# Shaping a minibinder against a blue-light sensor

A phenylalanine stands out on one strand of the target, offering a broad aromatic face in a site that also includes polar loops and a partly charged helical surface. The target is an FAD-dependent sensor of blue light from Flavobacteriaceae, possibly a single domain of that protein, and the design is a 73-residue minibinder. Every structure and binding outcome here is computed rather than measured.

Target sequence: MFHTICYVSNASKNLVEKDINILFEQVTSFNNSKNIKGILLFSSGSGNIFQILEDNKETINDLFYNQIKLDPRHKNIFVDIEKEYPGSVFNEYSSKFNTIKNTEDLKKIISYLESNKFNSTHEKLKRLLDPYGIFNDIKIKNPQLSLRIFL

Starting design: EKKPAYVQVKEDGTVVVNLGEATKNGEDVDLEEVHKKVKKVLKKYGYPEDVVIAFIFDPKPPDEEDVLEVVEV

Backbone model:
């Protein structure tokens, strides 16, 4: 059984690029030393952190609830997925934990998730990730919030 | 005191909630409460219960014509 936590959070405004690079190196090194699979994405424009963690339940719960959730480098945490699966979500993507640092890295994970589009978990993860790279196809509009108007 | 969260709907039916304005100065926001408010709004518009809701924190507000609803946080 594989336990997956997927969350979004708001990076602290005090973090500069140097702090983010240190964070990425620390997270990557720690997770790989424990064979934790997943991704970490930071969007500098939006201050978004998006992370997926996959391992056994005890390891993931200890990491998330006792370390990540208490980390002062971010706030406003929301858990999008907290679920167990019989198979690994990332088995055919990567054997390691990876950071997503640019558009090309994002395209690779999106393409992987799309290749399994009939898997409902992969589709949900794709939809959660998509706003960080491609946010231009808004379909439903509310014309009444435009320039308005008077009293 | 009250801050906007902008609710948008993508072509694929994914709901995007932008909290960038509400968090631009490092404010704390109760995202569980926001999620509940957004679910109520979406139910009013007839969206399915299992619709995917994605939170973003983009300080650049969306164009007003692209916003389905504004939720106060």

In the starting model, that phenylalanine, Phe78, meets the binder's Leu31, Glu32, His35 and Phe55. Binder residues 26 to 29 run along the target's Lys75 and Asn76, while the binder's Val52 and Ala54 rest on target Leu128. Each variant is made from the best design so far and compared with it.

## V9D and E27Y

In a word, the prediction for V9D with E27Y is worse. Val9, on the binder's first strand, grazes the target's Ile138, Lys139 and Ile140, whereas aspartate finds no steady partner. In a binder loop, Tyr27 keeps the backbone hydrogen bond to target Asn76. The new charge may be responsible, but the two mutations are not separated.

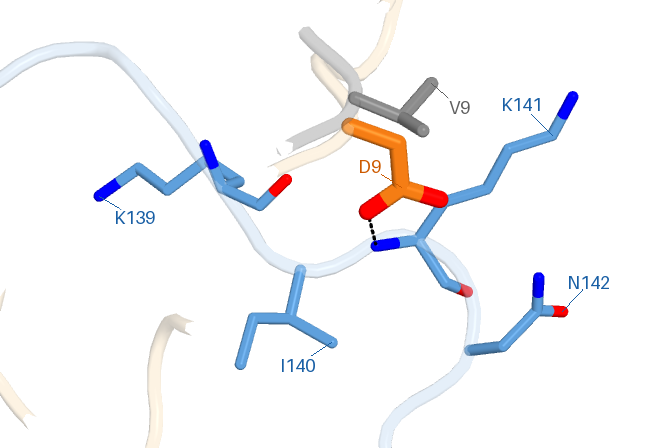
V9D near target Lys139, Ile140, Lys141 and Asn142, with the old side chain gray, the new one orange and target residues blue. Here and below, any dashes link polar atoms that lie close in one sampled model; the text counts only contacts that most of the models share.

## F55V

The predicted binding outlook for F55V is negative. Phe55, on the binder's third strand, lies against target Phe78 and makes a backbone hydrogen bond with Tyr132. Valine touches the target's Val8 and Phe78 but loses that bond, and the binder's Glu32 and His35 leave Phe78. A short, branched side chain may support this cluster poorly.

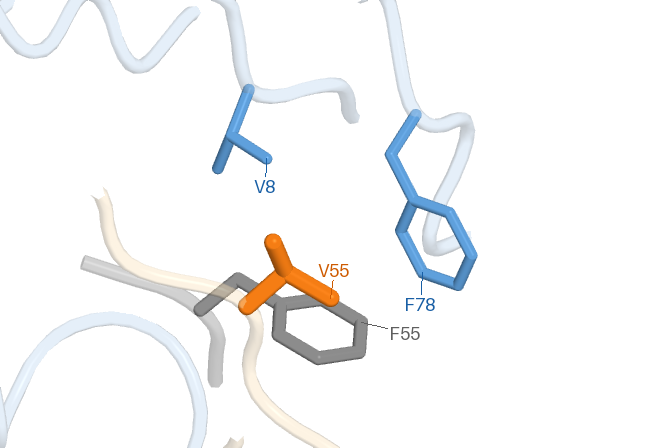
F55V beside the target's Val8 and Phe78.

## K10M and E64V

Computationally, the binder carrying K10M and E64V binds comparably to the starting design, which stays in place. On the first strand, Lys10 gives up a salt bridge with target Asp130, and methionine instead meets the target's Ile140 and Gln144. Binder loop position 64 has no lasting contact either way. The pose shifts, and new contacts with the target's tail may offset the loss.

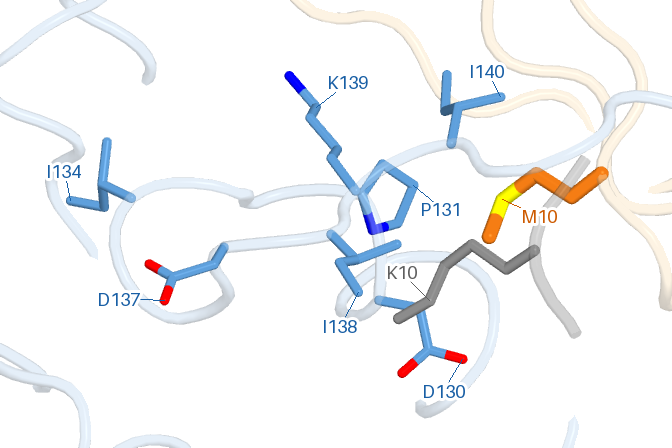
K10M among target residues including Asp130, Pro131 and Ile140.

## V52D and A54I

Against this target, V52D with A54I is predicted to be strongly unfavorable. The binder's loop residue Val52 nestles against target Lys124, Arg127 and Leu128; aspartate trades that packing for a salt bridge with Arg127. On the third strand, Ile54 keeps alanine's contact with target Leu128 and adds Pro131. Either lost nonpolar packing or added bulk could be at fault.

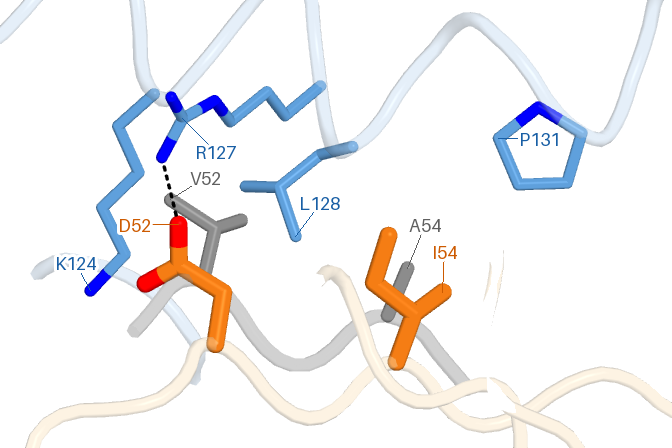
V52D and A54I with the target's Lys124, Arg127, Leu128 and Pro131.

## V52E

According to the model, V52E likely diminishes binding by a large margin. Glutamate still lies along the target's Lys124 and Arg127 but loses Leu128. Two basic neighbors might seem to invite an acid, yet their long hydrocarbon stems and the leucine apparently form a surface better suited to valine.

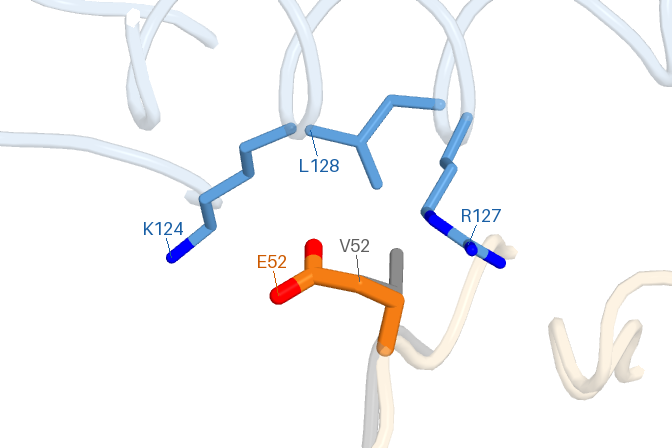
V52E beside the target's Lys124, Arg127 and Leu128.

## I53E

The I53E variant is expected to bind far less tightly than the best design so far. Ile53, on the binder's third strand, only brushes target Asp80 and Leu128. The variant cannot be placed reliably, so its contacts offer no explanation. A charge here might disturb the binder's own fold.

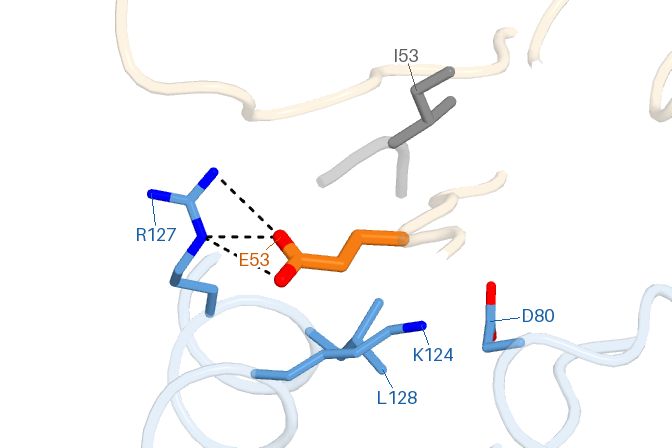
I53E with the target's Asp80, Lys124, Arg127 and Leu128.

## E27Q

The one-word forecast for E27Q is neutral, and the mutation is not kept. Glutamate and glutamine at this loop position make the same backbone hydrogen bond with target Asn76, which suggests that the side chain's charge matters little.

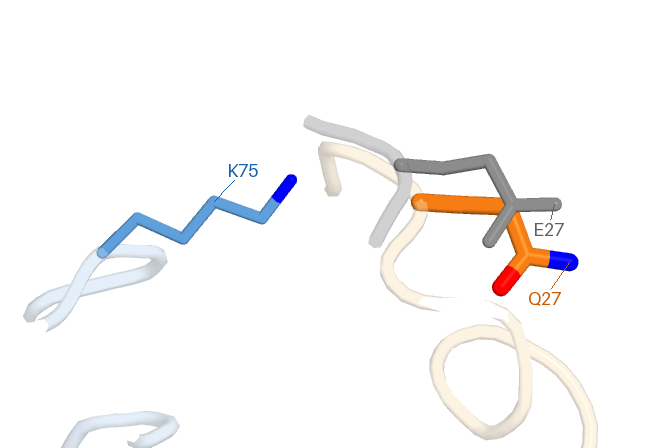
E27Q near the target's Lys75.

## E32Y

For E32Y, the computed binding outlook is positive. Glu32, on the binder's first helix, already touches target Phe78. Tyrosine keeps that contact and adds a hydrogen bond to the backbone of target Val79. Its ring plausibly suits the phenylalanine while its hydroxyl satisfies the strand's polar backbone.

Elsewhere, binder Thr23 gains a hydrogen bond to target Asn10 and binder Phe55 reaches target Val8, although the salt bridge from binder Asp28 to target Lys75 is lost. E32Y is carried forward.

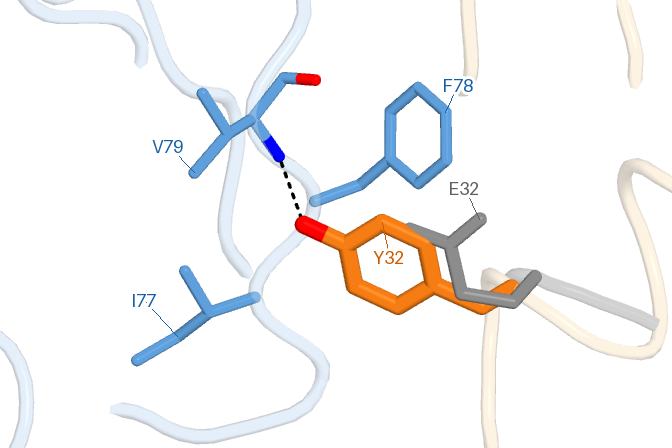
E32Y beside the target's Ile77, Phe78 and Val79.

## A54S

In the calculation, the binder carrying A54S binds much more weakly than the E32Y design. The methyl group of binder Ala54 rests on target Leu128, and with serine no dependable arrangement emerges. A hydroxyl may be costly to bury against this nonpolar patch.

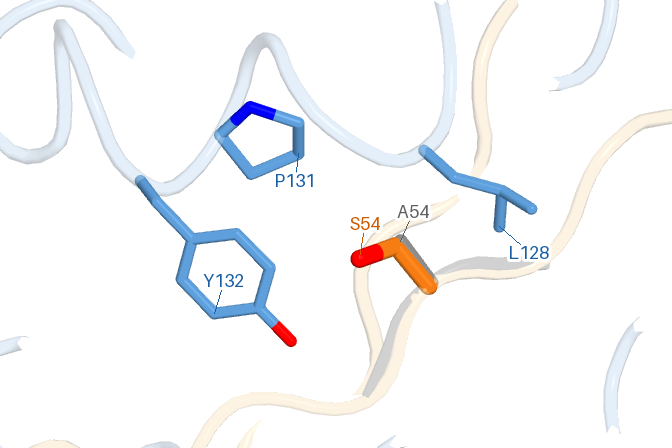
A54S laid onto the earlier design's pose, near target Leu128, Pro131 and Tyr132.

## K24L and F55Q

K24L with F55Q has essentially no predicted effect on binding, and neither is kept. In a binder loop, Leu24 makes a backbone hydrogen bond with target Lys13, which Lys24 only skims. Binder Gln55 loses target Phe78 but keeps Val8 and hydrogen-bonds to Asp80. Backbone bonds from binder positions 55 and 57 to target Asn48 also disappear, so gains and losses may cancel.

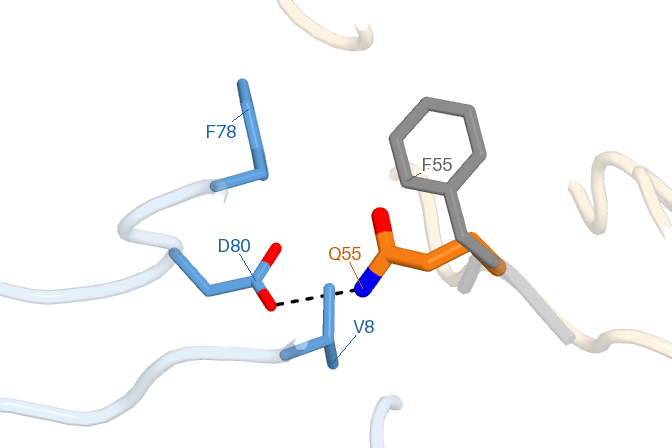
F55Q with the target's Val8, Phe78 and Asp80.

## T14E

The model indicates that T14E likely weakens binding. Thr14, on the binder's second strand, lightly touches target Arg127. Glutamate reaches the target's Pro131 but brings its negative charge close to Asp130. The pose shifts and binder Lys10 loses its salt bridge with that aspartate. Repulsion between the acids is a reasonable explanation.

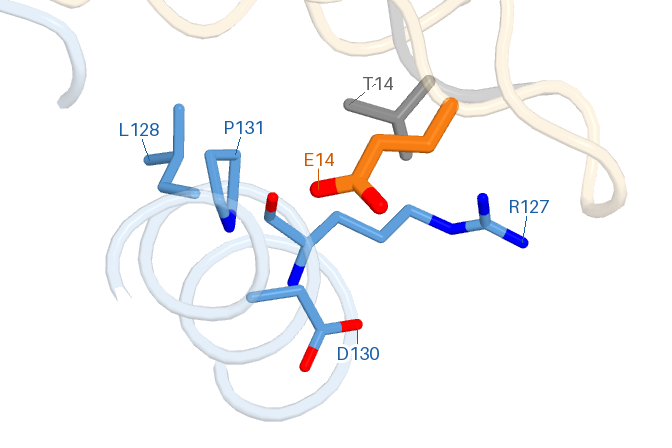
T14E near the target's Arg127, Leu128, Asp130 and Pro131.

## Y32F and I53V

As modelled, the variant with Y32F and I53V may well bind less tightly than the best design so far. Without the hydroxyl, binder Phe32 loses the bond to target Val79 and scarcely reaches Phe78. Binder Val53, like isoleucine, only grazes the target. This fits a role for the hydroxyl in anchoring the ring, though I53V may share the cost.

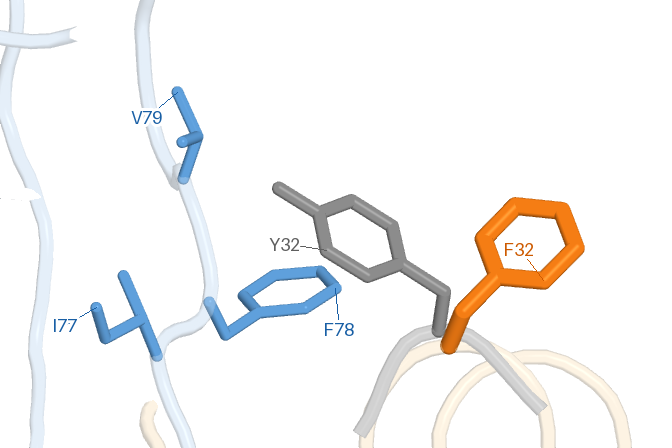
Y32F beside the target's Ile77, Phe78 and Val79.

## D12S and L31T

Summed up in a word, the prediction for D12S with L31T is better. The binder's loop residue Asp12 sits near the like charge of target Asp130. Serine replaces that pairing with a hydrogen bond and keeps the backbone bond to target Arg127. Binder Thr14 now also bonds to the aspartate, while binder Lys10 gives up its salt bridge there.

On the binder's first helix, Thr31 preserves leucine's contacts with target Asn76 and Phe78 and adds a hydrogen bond to the backbone of Ile77. Both mutations supply a well-placed hydroxyl, so neither can claim the gain alone. Both are carried forward with E32Y.

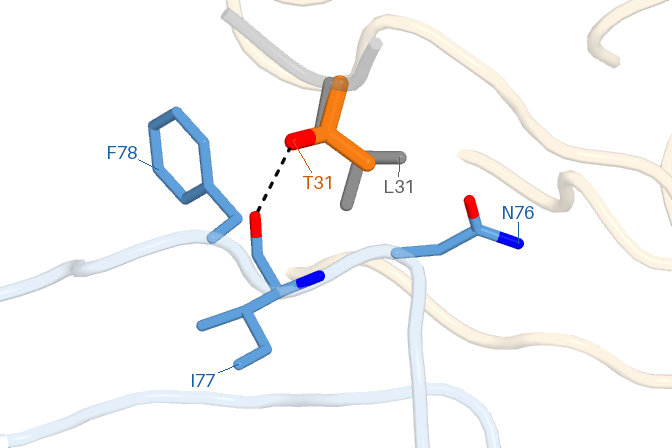
L31T beside the target's Asn76, Ile77 and Phe78.

## D28P and Y32L

D28P with Y32L is computed to be highly unfavorable. Proline removes the salt bridge from the binder's loop to target Lys75. Binder Leu32 still touches target Phe78 but cannot make tyrosine's bond to Val79, and the pose shifts. Either loss, or proline's constraint on the loop, could contribute.

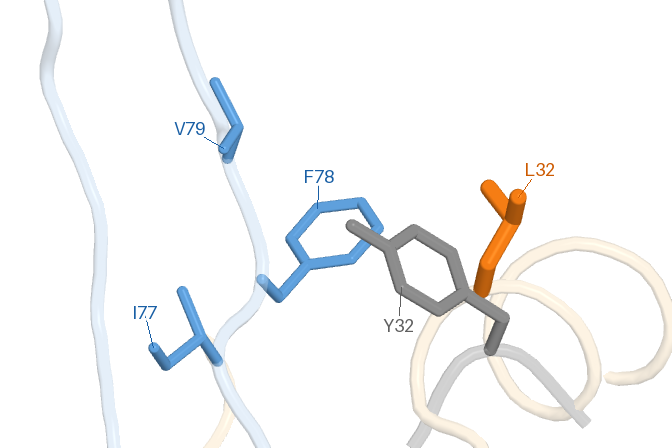
Y32L with the target's Ile77, Phe78 and Val79.

## V52D

By the model's account, V52D on its own likely diminishes binding. Aspartate forms salt bridges with both Lys124 and Arg127 of the target but loses valine's contact with Leu128. Every acidic replacement tried here loses that leucine, suggesting that charge pairing does not repay the missing nonpolar contact.

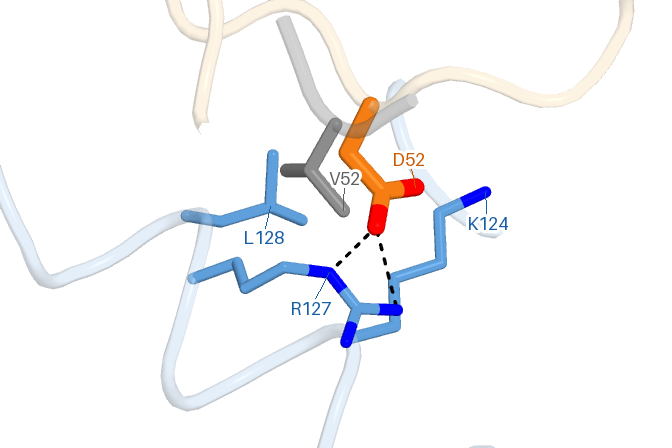
V52D beside the target's Lys124, Arg127 and Leu128.

## Y32Q and F55W

The variant with Y32Q and F55W is expected to hold the target less tightly than the best design so far. Binder Gln32 loses the bond to target Val79 and hardly meets Phe78. Binder Trp55 keeps target Phe78 but loses Val8, and its backbone bond moves from Asn48 to Tyr132. The pose shifts, drawing binder Ile56 and Phe57 off target Ser46. Either mutation could be responsible.

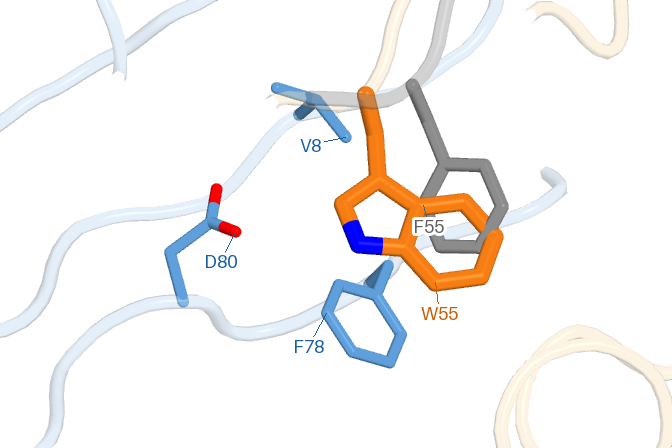
F55W with the target's Val8, Phe78 and Asp80.

## L68K

The prediction for L68K is, simply, worse. Leu68, on the binder's fourth strand, leans on target Asn142. Lysine instead pairs backbone to backbone with target Ser146, in a shifted pose where the binder's first residues meet the target's tail. These contacts do not clearly explain the decline.

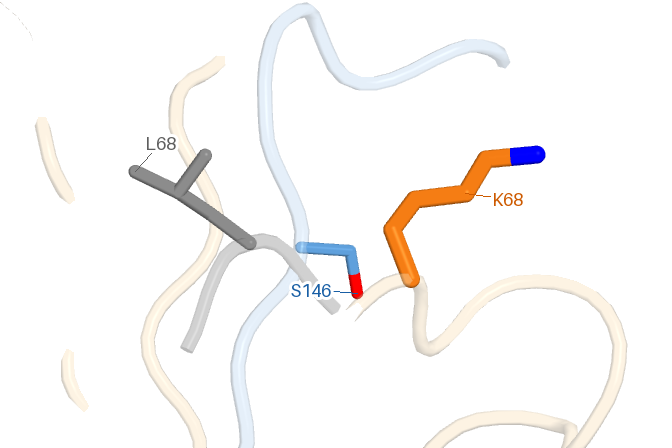
L68K near target Ser146, with the old binder laid onto the new pose.

## K10Q

The modelled binding outlook for K10Q is negative. In the best design so far, binder Lys10 hydrogen-bonds to target Asn136, whereas glutamine makes only glancing contacts. The pose shifts, and the binder's Ser12 and Thr14 both lose their bonds to target Asp130. Since K10M with E64V is tolerated in the starting design, lysine's value may depend on this newer network.

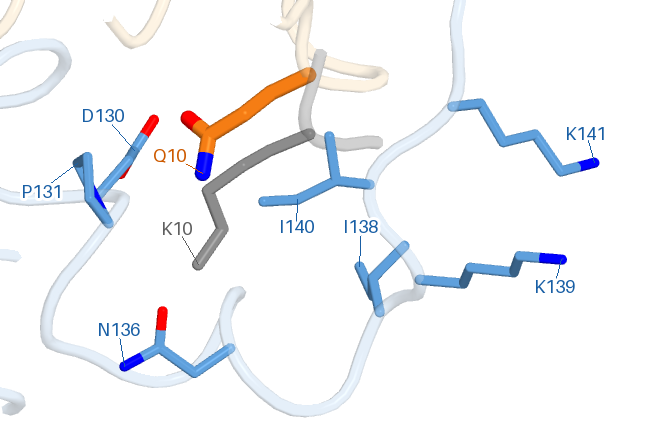
K10Q among target residues including Asp130, Asn136 and Ile140.

## What the target wants from a binder

The best design overall carries D12S, L31T and E32Y. It is predicted to bind better than the starting design, and its interface is modelled with confidence.

Final design: EKKPAYVQVKESGTVVVNLGEATKNGEDVDTYEVHKKVKKVLKKYGYPEDVVIAFIFDPKPPDEEDVLEVVEV

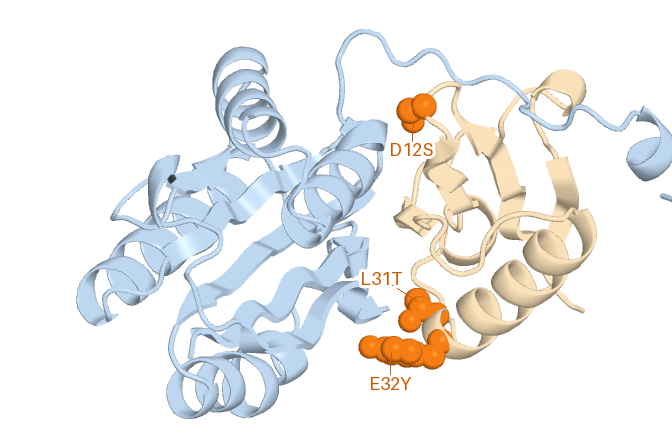
The final complex, with the target pale blue, the binder pale orange and the side chains that differ from the start as orange spheres.

Around the target's Phe78, the predictions favor side chains that both pack against the ring and hydrogen-bond to the nearby backbone, as binder Thr31 and Tyr32 do. Binder His35 and Phe55 complete this cluster, and Phe57 spreads over the neighboring surface. Valine serves less well at binder position 55, while glutamine is tolerated alongside K24L.

Against the target's Leu128, the predictions favor compact nonpolar residues, the binder's Val52 and Ala54, with Ile53 retained between them. Near target Asp130, they favor neutral hydrogen-bond donors at binder positions 12 and 14, supported by Lys10. They argue against a hydroxyl at binder position 54 and against acids at 14, 52 and 53, even where a salt bridge is on offer.